# Mutating a minibinder against a Sphingobium phage protein

A tryptophan, flanked by a glycine and a glutamine, stood out in a loop of the target, a PhiE125 gp8 family phage protein from Sphingobium. The strands and loops of the surrounding site mixed hydrophobic, polar and charged side chains.

The target sequence: MVLVLVREEAGVLGASLDELKEYLRIGGSGEDGLLERLLRSATALCEQFVGQWLILGEARATVLADGGWQRLSARPVAAILGVEAVAPDGEAVALAADAYAIDIDAAGDRWVRGQPLDGRRVLKVRYQAGMAEDADGLPEPIRQGIVRLAAEHFSARESEVATPPAVVGALWRPWRRMRLT

The starting design, a helical minibinder of 72 residues: SESEKKYEKLKELFGESFPDFVTAVEQSLFDMPSDKRLVKFVEFVNDNLNKLINGEITVEELIEKTQEFLKQ

Predicted complex (target, then binder):
């Protein structure tokens, strides 16, 4: 059952601050903090739209070692960095590469499979996912879309405040009837 | 595969709220204070998702149980 995805580092940028400032024709640094936040928001929205991480980052997944295939959610997967088997008391043991299996399906999703080891039925998987090492490695249309979206949000700020919290609130609206905490 | 079938069944049972439930579980696992509690939570969630698939509990009951687990 369930694969859990956690990005170790949040707030990646899919376009450079300099690109956004050149687009907006801003020469000073007084707005840099706001512009970076807008780039982070636009990058996150782009990732949600395309269903992929833009910039290489470390992902963590927690999966069952039940002999079944478990899906890794972050894509595209670049590398498996390590796998640990975790005991009920929290003791973890690093697995050698021959102690687990990796596969790729027709849709390009990456899967992991492991067997229980000495009562350890939970795996912690560290892996790397992302399209490019940095924003310069991204396709031009992706970068330009991020810049344009961030610029549109910046312009809206002059008449009202537009921030990542407002966008996050809108994305989470269906969740308001279900709360885990 | 069997894992894919289970995943699709869960999507069907949760409906529109499935992505939000998955996100909440992911965030909770990220915030776990220890590997011991992480393992307990994974086993808890798996057990209750199997009960949901088998019709032994409802989505609402699963959510309530999960929320109660996380308060501890």
């Amino acid at each position: 059952m369930v694969l859990v995805l956690v990005r170790e580092e949040a707030g990646v940028l899919g376009a450079s601050l300099d690109e956004l400032k050149e687009y907006l024709r801003i020469g000073g640094s007084g707005e840099d903090g706001l512009l970076e936040r807008l780039l982070r928001s636009a990058t996150a929205l782009c990732e949600q739209f395309v269903g992929q991480w833009l910039i290489l980052g470390e992902a963590r997944a927690t999966v069952l070692a039940d002999g079944g295939w478990q899906r890794l959610s972050a894509r595209p997967v670049a590398a498996i960095l390590g796998v640990e088997a975790v005991a009920p008391d929290g003791e973890a043991v690093a697995l050698a590469a021959d102690a687990y299996a990796i596969d790729i399906d027709a849709a390009g999703d990456r899967w992991v499979r492991g067997q229980p080891l000495d009562g350890r039925r939970v795996l912690k998987v560290r892996y790397q996912a992302g399209m490019a090492e940095d924003a310069d490695g991204l396709p031009e249309p992706i970068r330009q879309g991020i810049v344009r979206l961030a610029a549109e949000h910046f312009s809206a700020r002059e008449s009202e405040v537009a921030t990542p919290p407002a966008v996050v609130g809108a994305l989470w609206r269906p969740w308001r009837r279900m709360r885990l905490t | 595969s069997e894992s894919e079938k289970k995943y699709e069944k869960l999507k069907e049972l949760f409906g529109e709220s499935f992505p939000d439930f998955v996100t909440a579980v992911e965030q909770s696992l990220f915030d776990m204070p220890s590997d011991k509690r992480l393992v307990k939570f994974v086993e808890f969630v798996n057990d209750n998702l199997n009960k949901l698939i088998n019709g032994e509990i409802t989505v609402e009951e699963l959510i309530e149980k999960t929320q109660e687990f996380l308060k501890q």

A script chose the mutations, and each variant was built on and compared with the best design so far, the incumbent. All structures and outcomes here were computed predictions, not laboratory measurements.

## Lys36Tyr and Leu49Ile

After Lys36Tyr and Leu49Ile, both in the binder's third helix, predicted binding was worse than that of the starting design. One mutation traded a positive charge for an aromatic ring, and the other moved a hydrophobic branch closer to the backbone. Neither design could be placed reliably on the target, so no contacts explained the decline.

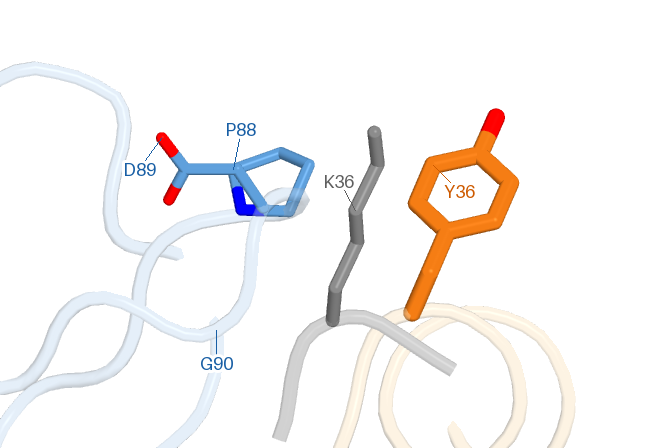
Lys36Tyr, with the old side chain in gray, the new one in orange and target residues Pro88, Asp89 and Gly90 in blue. Here and below, any dashes link polar atoms that lie close in one sampled model; the text counts only contacts that most of the models share.

## Phe30Trp

With Phe30Trp enlarging a ring in the binder's second helix, the complex was predicted to be less stable. The binder's position remained uncertain, leaving the cause unknown, and the starting design stayed the incumbent.

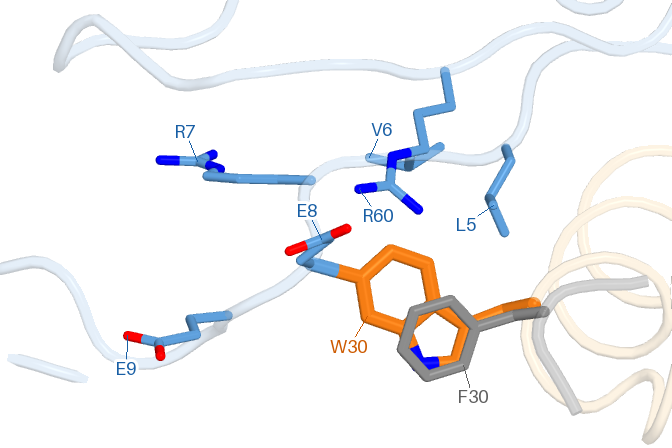
Phe30Trp with target residues including Leu5, Val6 and Arg60.

## Glu4Pro and Leu49Ile

Carrying Glu4Pro in the first helix and Leu49Ile in the third, the binder was expected to bind worse than the incumbent. Proline lacks the backbone amide hydrogen that helices use for hydrogen bonding, but without a dependable model of the complex or a test of either mutation alone, it could not be blamed.

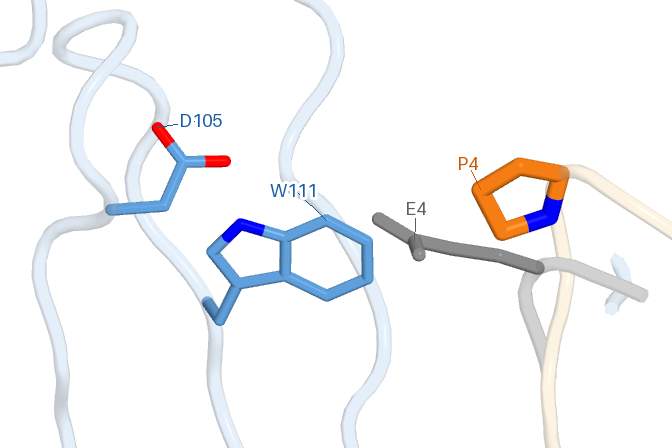
Glu4Pro with the target's Asp105 and Trp111.

## Glu4Lys and Asn46Tyr

The predicted affinity conferred by Glu4Lys and Asn46Tyr far exceeded that of the incumbent, and the binder now took up a well-defined position. In its first helix, Lys4 formed a salt bridge with the target's Asp105 and lay against Trp111. In its third, Tyr46 nestled against the target's Val63, Leu64 and Gln70 and hydrogen-bonded to that glutamine.

Both changes made chemical sense. Lysine complements an aspartate that glutamate would repel, while tyrosine offers a broad ring to hydrophobic neighbours and a hydroxyl to polar ones. This variant could not divide the credit, and both mutations were carried forward.

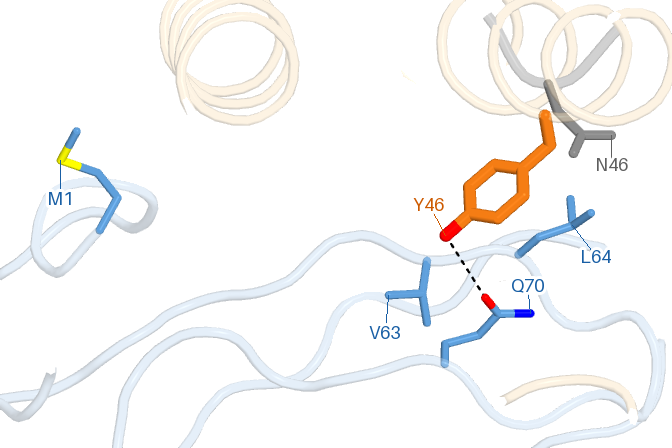
Asn46Tyr with the target's Met1, Val63, Leu64 and Gln70.

## Ser3Arg and Phe30Trp

Modelled binding after Ser3Arg and Phe30Trp was worse than the incumbent's. Ser3, near the start of the binder's first helix, had touched the target's loop tryptophan, Trp69, and hydrogen-bonded to its backbone. Arginine kept the touch and reached the target's Trp111 and Asp103, forming a salt bridge with the latter, but gave up the backbone bond. Binder Trp30 met the target's Leu5 as well as Val6, which phenylalanine had already contacted.

Meanwhile the binder shifted: its Lys4 left the target's Asp105 and Trp111, and its Phe21 left the target's Met178. The new contacts apparently did not repay those losses.

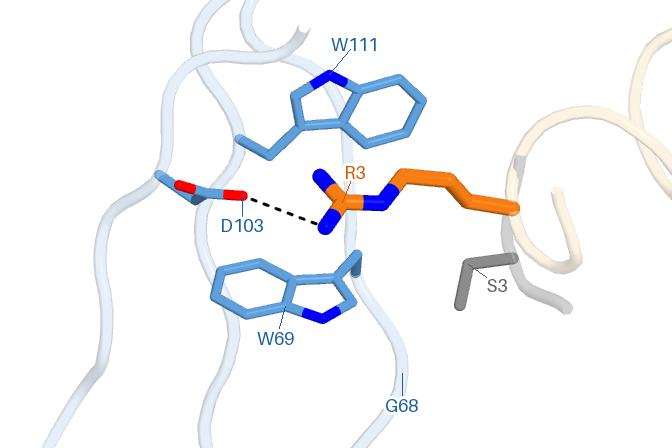
Ser3Arg with the target's Gly68, Trp69, Asp103 and Trp111.

## Tyr46Met

Once the binder acquired Tyr46Met, the computed complex was far less stable. Tyrosine had rested against the target's Val63, Leu64 and Gln70, whereas with methionine the binder could no longer be placed with any certainty. A flexible hydrophobic chain seemed a poor substitute for a flat ring with a hydrogen-bonding tip, and Tyr46 stayed.

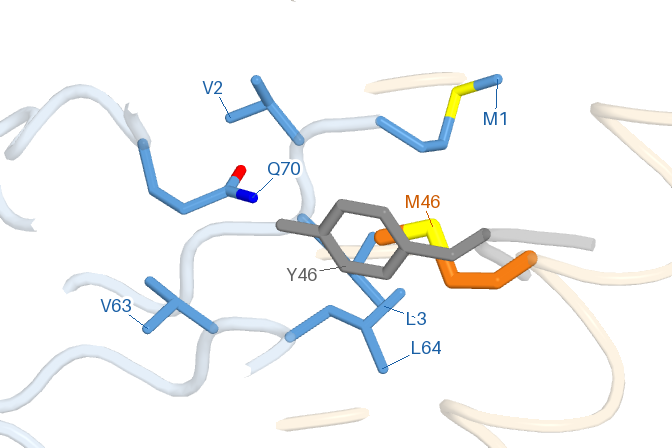
Tyr46Met with target residues including Val63, Leu64 and Gln70.

## Ser28Ala and Asp35Asn

Carrying Ser28Ala and Asp35Asn, the binder was predicted to bind better than the incumbent. In the second helix, Ser28 had only grazed the target's Leu180, and alanine made no lasting contact. In the third, Asp35 had touched the target's Gly90 and formed a salt bridge with Lys124. Asparagine hydrogen-bonded to that lysine instead, and added a hydrogen bond to the Gly90 backbone and contact with the target's Val86.

An amide can donate hydrogen bonds as well as accept them, which may have suited this spot better than a carboxylate. Alanine may also have steadied its helix. Both mutations were kept.

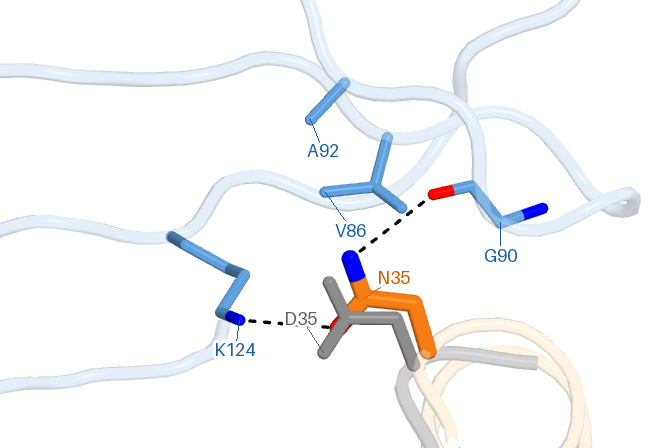
Asp35Asn with the target's Val86, Gly90, Ala92 and Lys124.

## Leu29Ile and Leu38Tyr

The modelled affinity with Leu29Ile and Leu38Tyr trailed the incumbent's by a wide margin. Each position kept its partner: binder residue 29, in the second helix, still met the target's Val4, and residue 38, in the third, still met the target's Thr62. However, binder Asn35 lost its hold on the target's Val86 and its hydrogen bonds to Gly90 and Lys124. A bulky tyrosine one helical turn away may have displaced it, though the isoleucine could also have contributed.

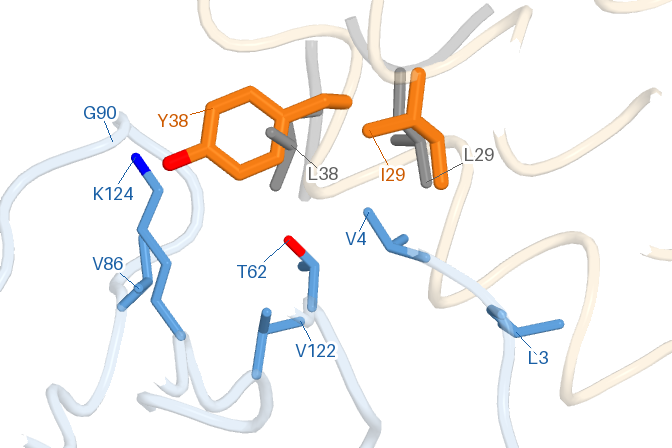
Leu38Tyr and Leu29Ile with target residues including Val4, Thr62, Val86, Gly90 and Lys124.

## Val42Gln and Glu43Asp

After Val42Gln and Glu43Asp, neighbours in the binder's third helix, predicted binding was far worse than the incumbent's. Val42 had fitted against the target's Thr62 and Val122, and Glu43 had formed a salt bridge with the target's Arg121. The variant had no trustworthy placement at all. Glutamine plausibly brought too much length and polarity to a snug contact, while the shorter aspartate may have struggled to reach the arginine.

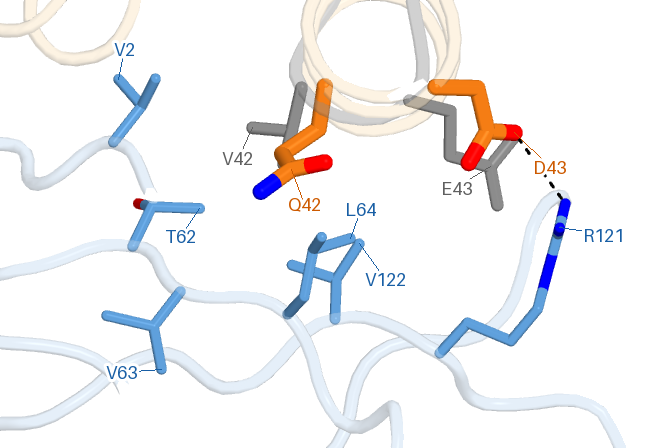
Val42Gln and Glu43Asp with target residues including Thr62, Arg121 and Val122.

## Ser3Thr

With Ser3Thr in the binder, the complex was expected to be far less stable. Threonine preserved the contact and backbone hydrogen bond with the target's Trp69 but no longer touched Gly68. Elsewhere, binder Tyr7 lost the target's Trp111, and binder Tyr46 lost the target's Val63. So large a penalty for an added methyl group suggested that there was little spare room beside this loop.

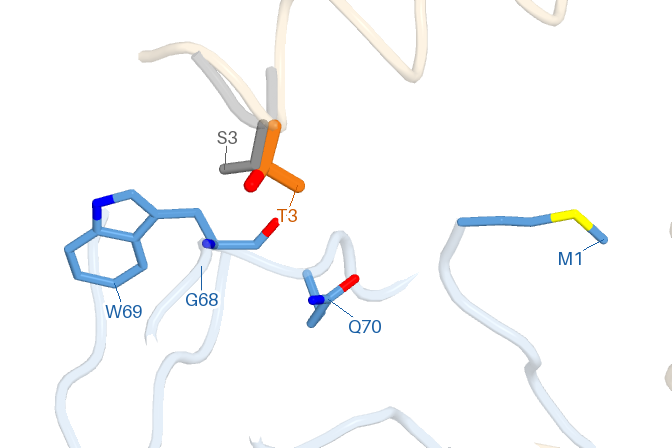
Ser3Thr with the target's Met1, Gly68, Trp69 and Gln70.

## Ser3Asn and Tyr7Phe

Carrying Ser3Asn and Tyr7Phe in its first helix, the binder was modelled as binding worse than the incumbent. Asparagine reproduced serine's contacts with the target's Gly68 and Trp69, backbone bond included. Phenylalanine still lay against the target's Arg71 and Trp111 but, lacking a hydroxyl, lost the hydrogen bond to Arg71. That was the most visible explanation, although a cost from the larger residue at position 3 could not be excluded.

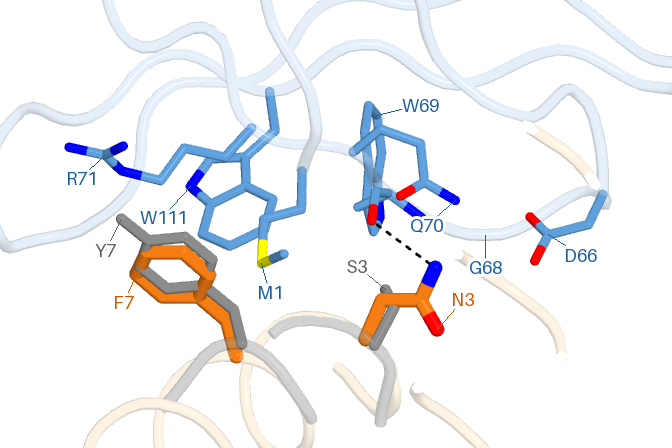
Ser3Asn and Tyr7Phe with target residues including Gly68, Trp69, Arg71 and Trp111.

## Tyr46Val

The computed affinity conferred by Tyr46Val fell far short of the incumbent's. In that incumbent, Tyr46 touched the target's Met1, Val63, Leu64 and Gln70, with hydrogen bonds to Gln70 and the backbones of Val2 and Leu64. Valine reached only Leu64. The binder moved, and its Glu43 lost the salt bridge to the target's Arg121. As with methionine, hydrophobicity seemed insufficient without tyrosine's shape and hydroxyl.

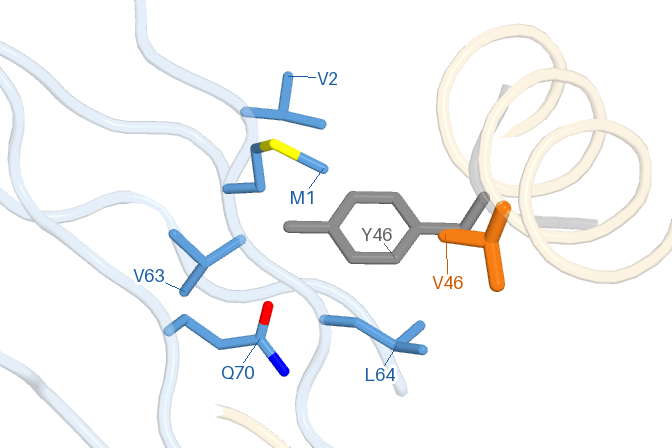
Tyr46Val with the target's Met1, Val2, Val63, Leu64 and Gln70.

## Asn35Glu and Lys36Glu

Binding after Asn35Glu and Lys36Glu was predicted to be worse than the incumbent's. The binder shifted, and its Glu35 formed a salt bridge with the target's Lys124 while giving up Val86 and Gly90. Binder residue 36 stayed against the target's Asp89, now setting one negative charge beside another. Either change could have hurt, and the result fitted the earlier hint that position 35 preferred an amide to an acid.

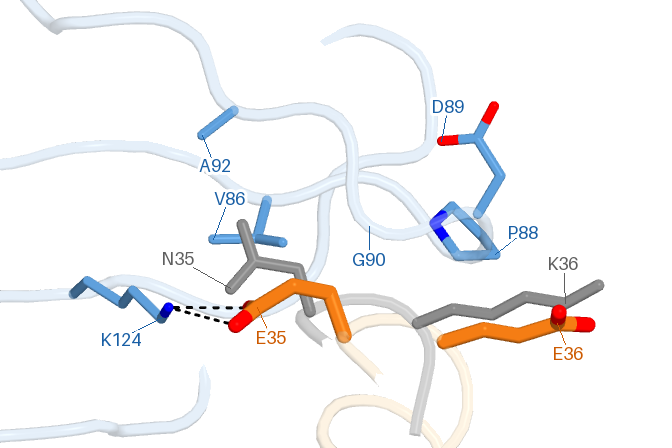
Asn35Glu and Lys36Glu with target residues including Val86, Asp89, Gly90 and Lys124.

## Leu29Met

When the binder acquired Leu29Met in its second helix, the modelled complex became more stable. Leucine had leaned on the target's Val4, whereas methionine met Thr62. The binder repositioned, bringing its Pro19 against the target's Met1 and its Leu38 against the target's Lys124. The unbranched, flexible side chain may have let the wider interface settle more closely. This variant became the incumbent.

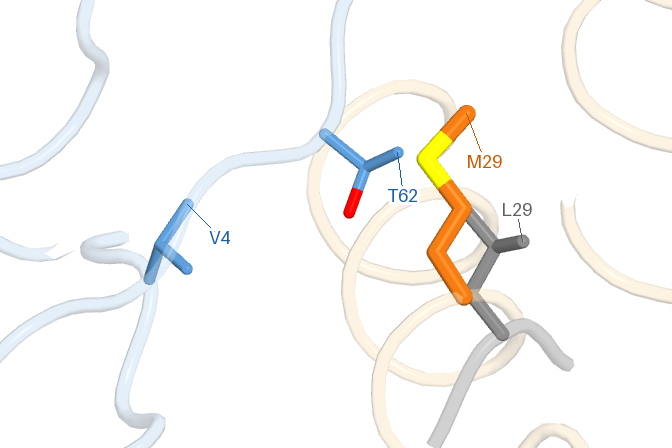
Leu29Met with the target's Val4 and Thr62.

## Met29Leu and Asp47Glu

Carrying Met29Leu and Asp47Glu, the binder was expected to bind worse than the incumbent. Position 47, in the third helix, made no persistent target contact with either acid. The restored leucine still touched the target's Thr62, but binder Pro19, Phe30 and Leu38 parted from the target's Met1, Arg60 and Lys124, respectively. This suggested that methionine's advantage lay in the overall fit more than in reaching Thr62.

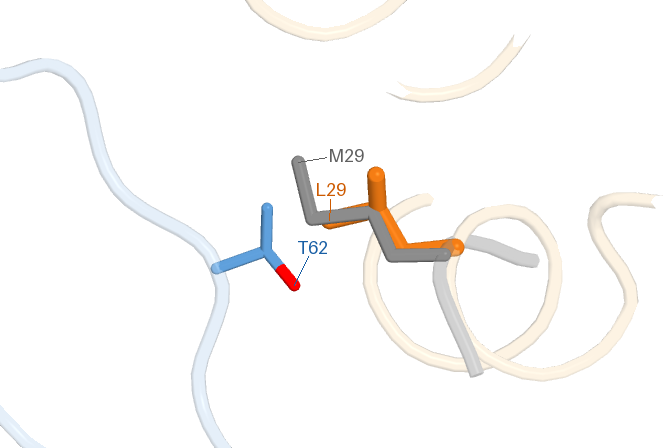
Met29Leu with the target's Thr62.

## Phe30Trp and Leu38Gln

The predicted affinity with Phe30Trp and Leu38Gln roughly equalled the incumbent's. Tryptophan kept contact with the target's Arg60 but not Val6. Glutamine replaced leucine's packing against the target's Thr62 and Lys124 with a hydrogen bond to that lysine. Binder Val42 gained the target's Val63, while binder Pro19 and Val39 lost the target's Met1 and Pro88. The exchanges appeared to cancel, and the incumbent stood.

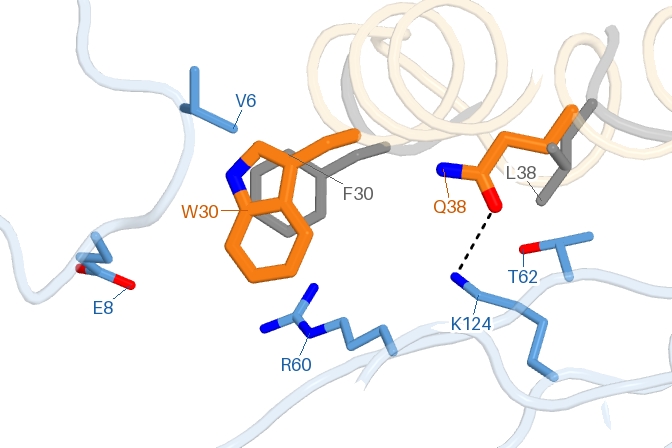
Phe30Trp and Leu38Gln with target residues including Val6, Arg60, Thr62 and Lys124.

## Phe30Trp on the Met29 background

After Phe30Trp alone, computed binding was about on par with the incumbent's, and the mutation was not kept. The larger ring again retained the target's Arg60 and lost Val6. Binder Lys11 gained a hydrogen bond to the backbone of the target's Arg179, while binder Pro19 left the target's Met1. Set beside the previous variant, this implied that Leu38Gln had also been close to neutral.

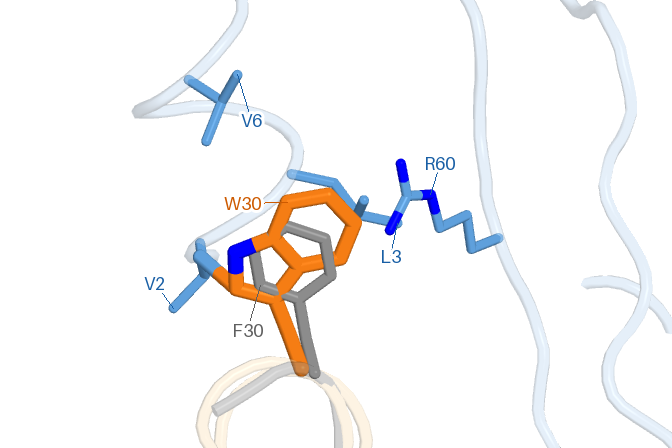
Phe30Trp with the target's Val2, Leu3, Val6 and Arg60.

## The resulting design

The best design overall combined Glu4Lys, Ser28Ala, Leu29Met, Asp35Asn and Asn46Tyr. It was predicted to bind far better than the start, through a confidently modelled interface.

Its sequence: SESKKKYEKLKELFGESFPDFVTAVEQAMFDMPSNKRLVKFVEFVYDNLNKLINGEITVEELIEKTQEFLKQ

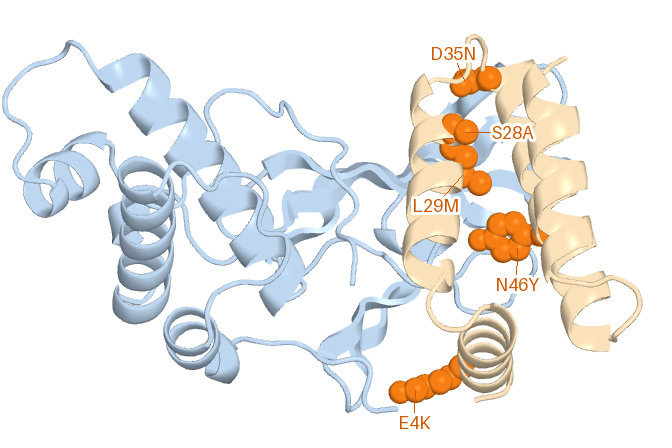
The whole final complex, with the target in pale blue, the binder in pale orange and the side chains that differ from the start as orange spheres.

## What this target wanted from a binder

The predictions favored a third helix anchored by tyrosine at position 46, lying against the target's Val63, Leu64 and Gln70 and hydrogen-bonding to Gln70. Along that helix, paired mutations pointed to an amide at 35 for the target's Gly90 backbone and Lys124, a compact hydrophobic residue at 42 for Thr62, Leu64 and Val122, and a glutamate at 43 for Arg121.

In the first helix, they favored a small serine at 3 against the target's Trp69 backbone and probably a tyrosine at 7 for Arg71. Binder Lys4 arrived with the large gain, but it was never tested alone and was not among the final contacts. In the second helix, flexible methionine was preferred to leucine at 29, and phenylalanine sufficed at 30, where tryptophan never brought an improvement.

The clearest changes to avoid were methionine or valine at binder position 46 and threonine at 3. Less certainly, because they came in pairs, the predictions also disfavored a bulky ring at 38, acids at 35 and 36, glutamine at 42 and a shortened acid at 43. A new salt bridge was no guarantee of better predicted binding when it came at the expense of close packing and hydrogen bonds to the target's backbone.